User: A phenylalanine on a helix sits at the heart of a site on the bacterial ribonuclease P protein component. What does a 68-residue minibinder need to fit there?

Target: MLKGGQDSLSKFTRTSRLKTKQEFQFVFAKPGKVAHKYLLALYRPNERSHARLGIIVGKHHIKTAVARNQLRRVIRESFRHHQEALKGLDIIVLVRSECTSLLRSLQGKKILRDDIGNLWQALIKCSRLS

Starting binder: QELSREEFKELFRSEGFSPEALGFIDQFVDSAFRIRKEKRESGDEEAAEREFKENAALFLEVLKALDQ

Predicted complex (target, then binder):
Amino acid sequence: MLKGGQDSLSKFTRTSRLKTKQEFQFVFAKPGKVAHKYLLALYRPNERSHARLGIIVGKHHIKTAVARNQLRRVIRESFRHHQEALKGLDIIVLVRSECTSLLRSLQGKKILRDDIGNLWQALIKCSRLS
Amino acid sequence: QELSREEFKELFRSEGFSPEALGFIDQFVDSAFRIRKEKRESGDEEAAEREFKENAALFLEVLKALDQ
Repeated sequence: MLKGGQDSLSKFTRTSRLKTKQEFQFVFAKPGKVAHKYLLALYRPNERSHARLGIIVGKHHIKTAVARNQLRRVIRESFRHHQEALKGLDIIVLVRSECTSLLRSLQGKKILRDDIGNLWQALIKCSRLS
Repeated sequence: QELSREEFKELFRSEGFSPEALGFIDQFVDSAFRIRKEKRESGDEEAAEREFKENAALFLEVLKALDQ
């Protein structure tokens, strides 16, 4: 049984995350910026074939680990759906304290998801103007 | 009136950040100063100063979020 396939380069979840201090420092050294009410994004072109994402959720703002992990999951899921359009950017998303009020209701969660989508669109637009 | 690079680092250190957040201060301040110098060399002093203030405020917000 012969089964061969040359796949094009594909992104793995691990290779699409910023994890190390050095990876975060790369973005911080020369950041583009998009600030929304609930989220702040820093970005930098990475000269790779794919996008990478780091997420900062402060304990002082989002008190429980469950809530922090929920926010990370929502942001990562949205990023995955936009990953092709974001390719070539290293992105750090900071969750702002205003997000706390959104987690208490279904409507607030919808507002958050919409704001995340708008964040990606703004990033795409700003990165093309540099 | 203008703070030096080391005076800015000390300003950030005096905020009482955790060890994890403190580890970013030198790089944040050095980056903000480097970006300002590069923009000044292009001849736009007002844009350089505006961007420096924006970057300093941004890095402070990041440090507060990292402060766990």

Expert: That residue is target F28, which forms a nonpolar patch with L40, L42, I56 and L94, bordered by basic K21, K33 and R96. The binder covers it with its second and third helices. Every structure and binding outcome here is computed, with nothing measured.

User: Each round builds on the best so far, the working design. Does Q27V send binding up, down, or leave it flat?

Expert: Up, by a large predicted margin. On binder helix 2, glutamine hydrogen-bonds to the target's Q25 backbone and lies against Q25 and F28. Valine gives up that bond and rests on F28 and A29, suggesting that a compact nonpolar group suits this spot. Q27V enters the working design.

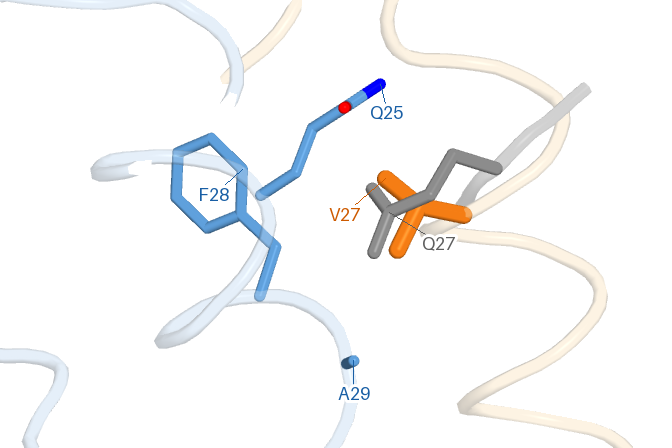
Q27V beside target Q25, F28 and A29, with the old side chain gray, the new orange and target residues blue. The close-ups each come from a single predicted structure, whose polar contacts are dashed; the text counts only contacts that most of the models share.

User: What is the expected effect of E61D/L66M?

Expert: It is expected to diminish binding greatly. On helix 3, the shorter aspartate loses glutamate's salt bridge to target R96 and its contact with L94. Methionine keeps target I56 and adds F28. The lost bridge is a plausible cause, though the mutations aren't separated.

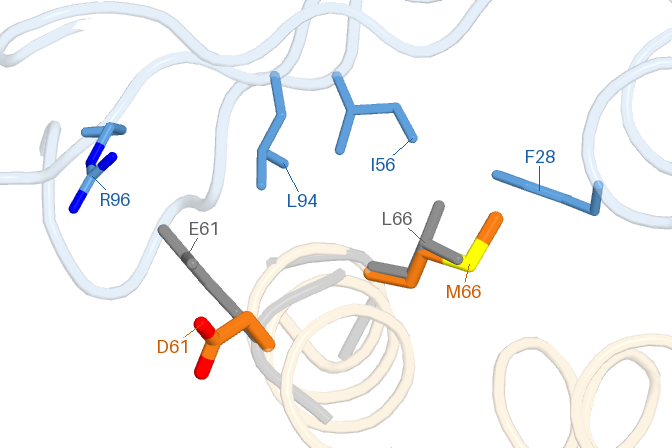
E61D/L66M with target F28, I56, L94 and R96.

User: Is binding lost, preserved or gained with R34Q/E54R?

Expert: Preserved, in the prediction. Binder R34's hydrogen bond to the target's A29 backbone and its contact with K30 disappear, while the new R54 only grazes target K33. Those R34 contacts seem dispensable. The working design stays unchanged.

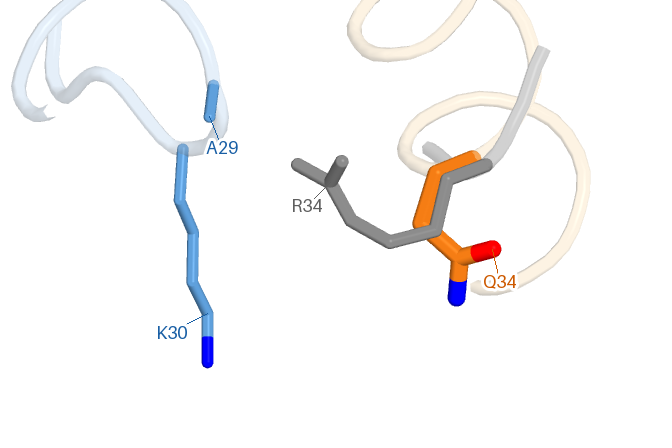
R34Q near target A29 and K30.

User: Is the V27I/V62F/D67E variant a weaker or stronger partner?

Expert: Much weaker, as modelled. Binder I27 adds target Q25, and F62 reaches beyond target F28 to L40, L42, I56 and L94. In the tail, E67 loses a faint contact with target H60. The ring may be too bulky here; touching more residues needn't mean fitting better.

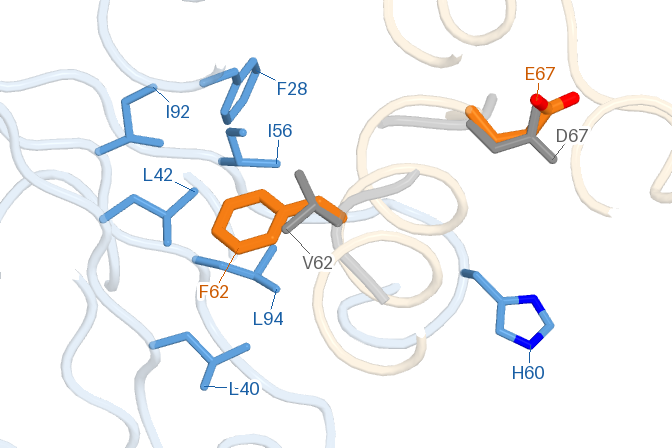
V62F/D67E with target F28, L40, L42, I56, H60 and L94.

User: Does E51R/E61N tend to improve or spoil binding?

Expert: It is predicted to spoil it badly, leaving no reliable placement for the binder. In the working design, E51 brushes target K33 and E61 pairs with target R96. Removing both acids and adding a positive charge probably suits this basic rim poorly.

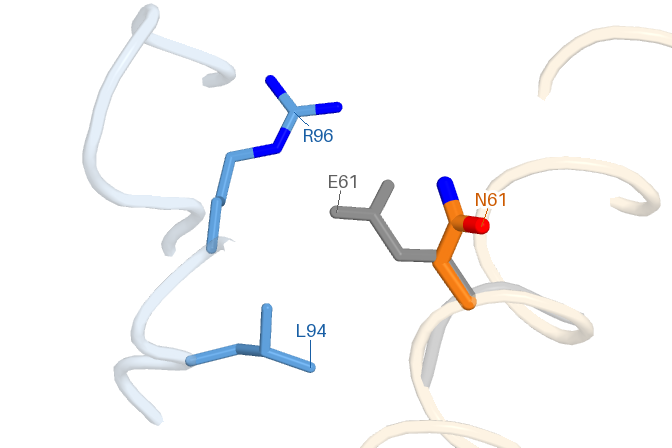
E61N overlaid on the working design's pose, near target L94 and R96.

User: Up, down or flat for A65I?

Expert: Sharply down, by prediction. Alanine and isoleucine both touch target L94, and the variant even gains contacts elsewhere, so contacts alone don't explain it. Possibly the end of helix 3 lies too close to the target for a branched side chain.

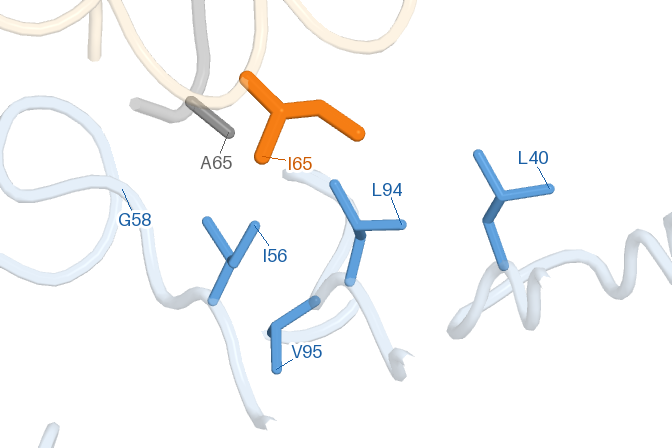
A65I among target L40, I56, G58 and L94.

User: What should I expect from G23S?

Expert: No appreciable effect is expected. On helix 2, glycine's backbone hydrogen bond to target Q25 gives way to a serine bond to target K21, and binder D67 gains a backbone bond to target H60. The exchange looks even, and G23 stays.

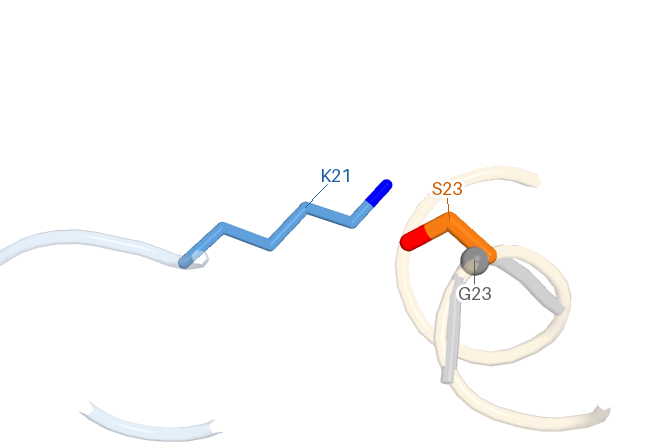
G23S beside target K21.

User: With L58A/V62A/L66N, is binding gained, kept or lost?

Expert: Predicted binding declines steeply, and the binder finds no dependable position. The original helix 3 residues cover the target's central patch: L58 on K33, L40 and L42, V62 on F28, and L66 on I56. Shrinking two and making the third polar likely strips away that hydrophobic face.

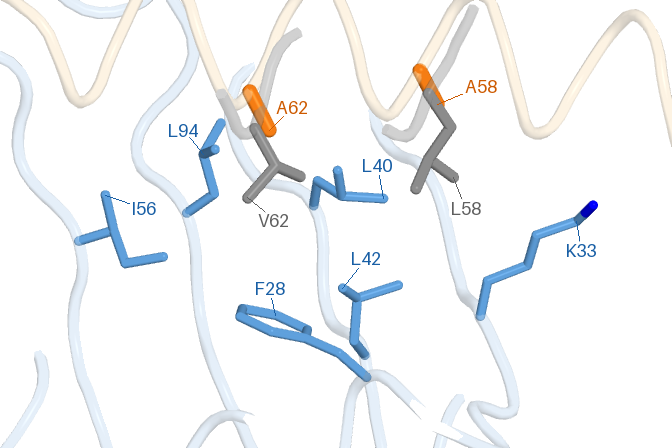
L58A/V62A overlaid on the working design's pose, with target F28, K33, L40 and L42.

User: Does F24W/R34Y/A65E make a weaker or stronger partner?

Expert: Far weaker, it appears from the prediction, with no trustworthy bound arrangement. Beforehand, binder F24 nestles among target K21, F24, Q25 and F28, binder R34 bonds to target A29, and binder A65 meets target L94. A larger ring or a charge beside L94 could each be costly.

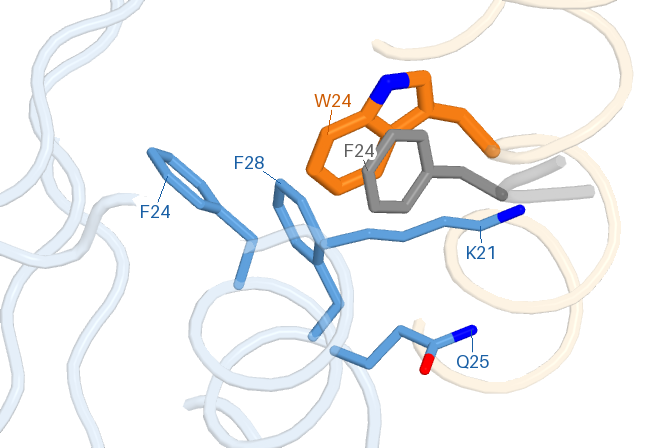
Binder F24W with target K21, F24, Q25 and F28.

User: Would F24Y/S31R/A65G improve binding or spoil it?

Expert: Spoil it severely, the computation says. Tyrosine keeps phenylalanine's neighbours. Binder S31 hydrogen-bonds to the target backbone at F28 and A29, whereas arginine just leans on P31. Glycine trades target L94 for a backbone bond to G58. Losing serine's bonds or loosening the helix with glycine might be responsible.

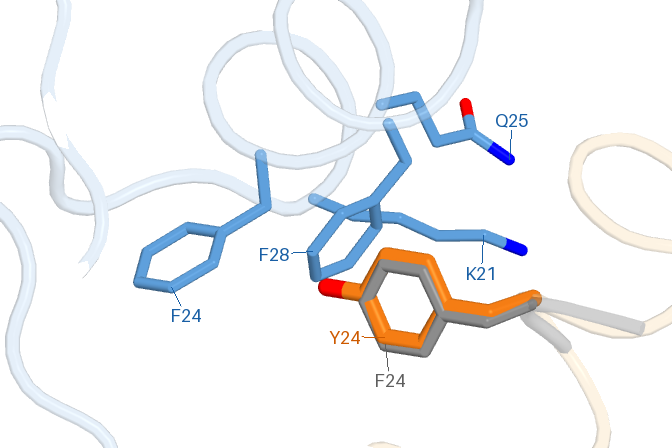
Binder F24Y with target K21, F24, Q25 and F28.

User: Is S18N/L58I/V62I up, down or flat?

Expert: Up, in the prediction. Binder I62 keeps target F28 and picks up L42, which binder I58 releases while holding target K33 and L40. Loop position 18 makes no lasting contact either way. Helix 3 may fit the patch better, but no single mutation can take credit. All three join the working design.

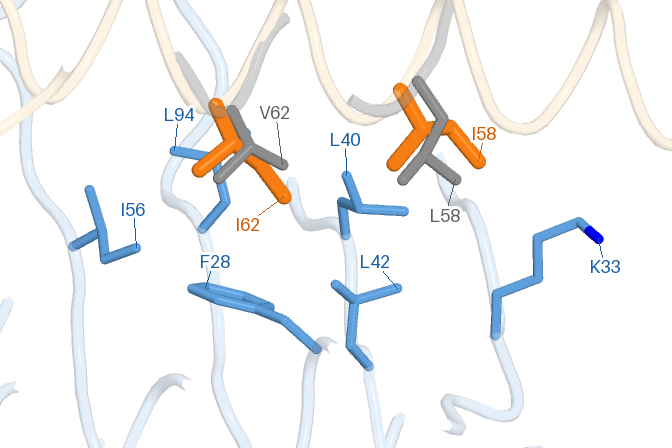
L58I/V62I against target F28, K33, L40 and L42.

User: What effect is expected from binder F24E?

Expert: It is expected to diminish binding. Glutamate still touches target Q25 and F28 and adds a hydrogen bond to Q25, but loses target K21 and F24. That bond apparently cannot replace the ring's broad nonpolar contact.

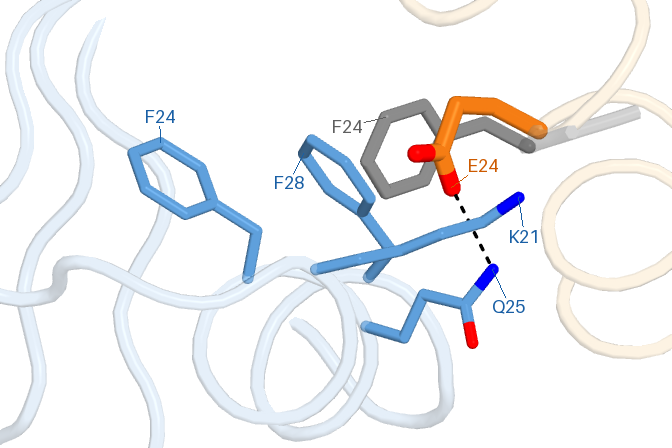
Binder F24E with target K21, F24, Q25 and F28.

User: Is binding preserved, lost or gained with I62N?

Expert: It falls heavily in the model, and no convincing complex emerges. Isoleucine lies against target F28 and L42. Asparagine is similar in size, so the likely problem is burying a polar amide against nonpolar side chains.

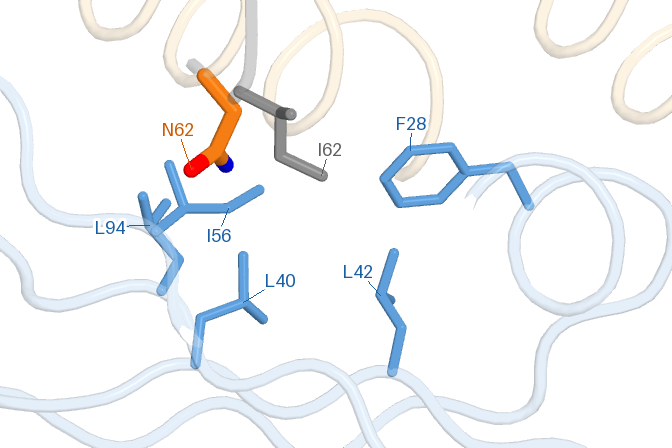
I62N overlaid on the working design's pose, near target F28, L42 and L94.

User: Weaker or stronger with E61D/A65W/D67K?

Expert: Much weaker, by prediction, with the binder's placement uncertain. The mutations alter its salt bridge partner for target R96, the small residue skimming I56, G58 and L94, and the tail residue whose backbone bonds to H60. A shortened acid and bulk at 65 are both suspects from earlier rounds.

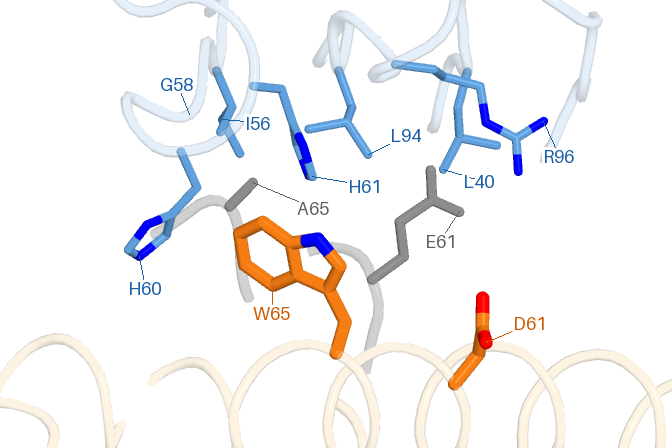
E61D/A65W overlaid on the working design's pose, with target I56, G58, L94 and R96.

User: Does G23A/R34Q tend to improve or spoil things?

Expert: It seems to do neither to predicted binding. Alanine keeps the backbone bond to target Q25 but drops the one to K21, and glutamine again loses target A29. These peripheral hydrogen bonds seem to matter little. Neither mutation is kept.

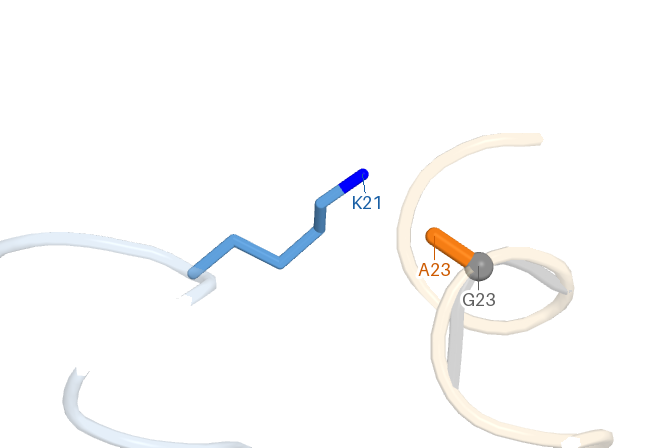
G23A near target K21.

User: Up, down or flat with I62L/Q68S?

Expert: Flat, as computed. Leucine holds target L42 and exchanges F28 for L94. The terminal serine keeps target K59, bonds to its backbone, and adds G58 and H60. Position 62 appears to accept another medium aliphatic residue, but the working design stands.

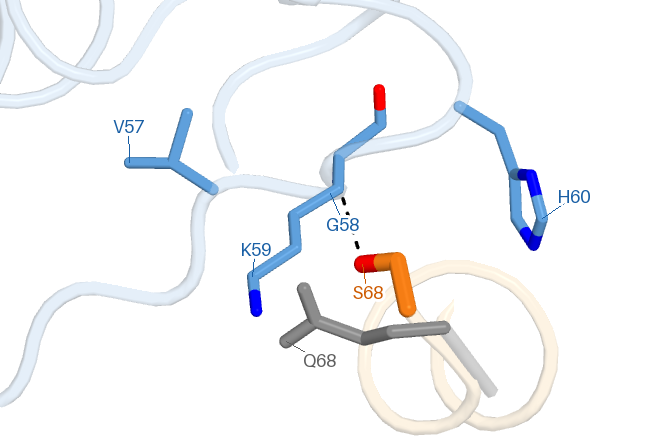
Q68S alongside target G58, K59 and H60.

User: What is N55E/I62W expected to do?

Expert: It is expected to diminish binding drastically, with no settled docking geometry. Binder N55 had hydrogen-bonded to target K33, and I62 had fitted against target F28 and L42. Tryptophan may overfill that space, echoing the F62 variant, although neither aromatic is tested alone.

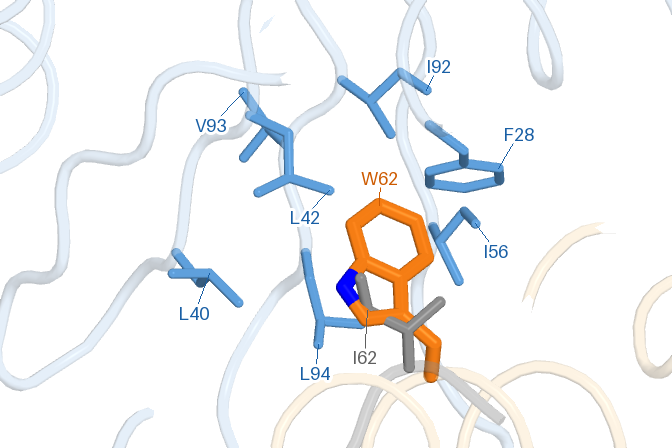
I62W among target F28, L40, L42, I56 and L94.

User: Is binding gained, lost or preserved with E61V/A65T?

Expert: Modelled binding drops a long way. Valine cannot form the salt bridge to target R96 and scarcely reaches L94, while threonine now presses on L94 where alanine only skimmed it. Both the missing charge and the branching at 65 could contribute.

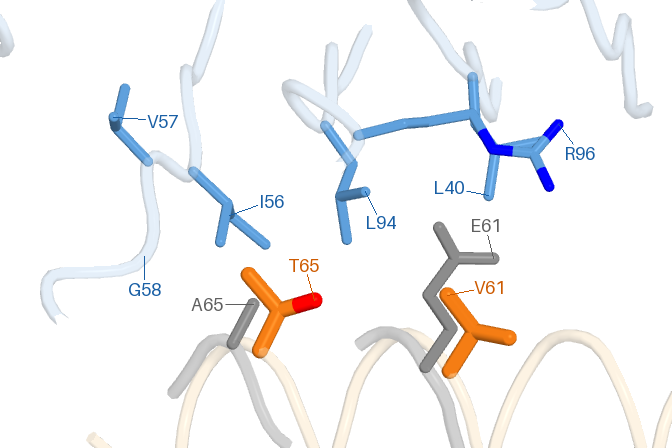
E61V/A65T with target I56, G58, L94 and R96.

User: Is binder F8L/F28L a weaker or stronger partner?

Expert: Stronger, it appears from the prediction. Binder L28 touches target F28 just as the phenylalanine did, and position 8, on helix 1, has no persistent target contact before or after. Target K33 switches its salt bridge from binder E51 to E54. The contacts don't clearly explain the gain; the binder's helices may settle differently. Both mutations are kept.

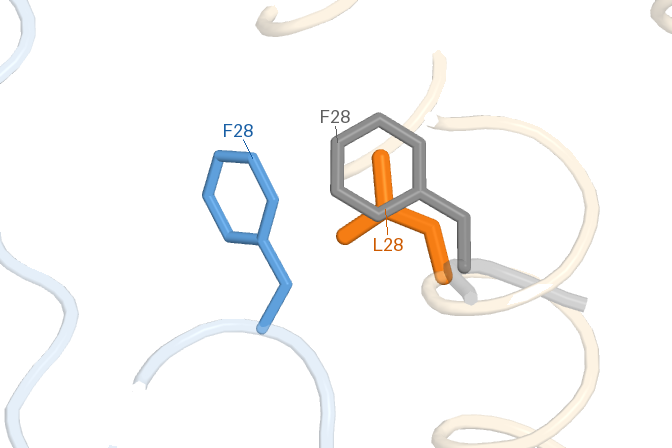
Binder F28L against target F28.

User: Which design comes out best overall?

Expert: The one carrying F8L/S18N/Q27V/F28L/L58I/V62I, which is predicted to bind far better than the start, with a confidently modelled interface.

Its sequence: QELSREELKELFRSEGFNPEALGFIDVLVDSAFRIRKEKRESGDEEAAEREFKENAAIFLEILKALDQ

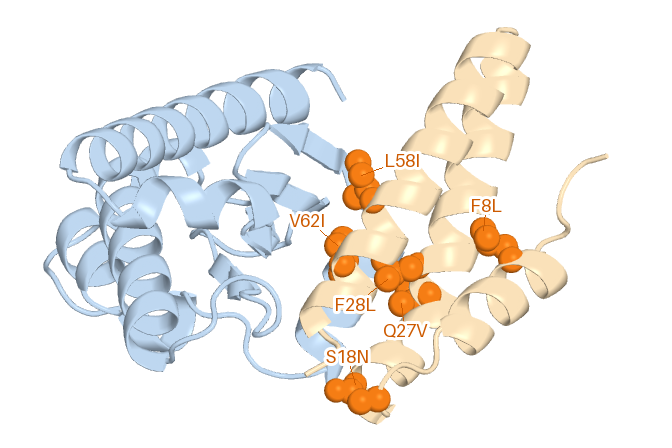
The final complex, with the target pale blue, the binder pale orange and side chains changed from the start as orange spheres.

User: So what does this target want from a binder?

Expert: The predictions favor a closely fitted nonpolar face around target F28. On binder helix 2, that means phenylalanine at 24 and valine at 27, the one gain traced to a single mutation, with leucine at 28 favored alongside L8. On helix 3, they favor medium aliphatic residues at 58, 62 and 66, covering target L40, L42 and I56, and a small alanine at 65.

Around that face, they favor keeping binder E61 paired with target R96: every variant replacing it fares much worse, though each carries other mutations. The best design also has S31 bonded to the target backbone, and E54 and N55 engaging target K33. Binder positions 23, 34 and 68 appear to tolerate modest changes.

They argue against a polar or aromatic residue at 62, extra bulk at 65, an acid at 24, and thinning the hydrophobic face of helix 3.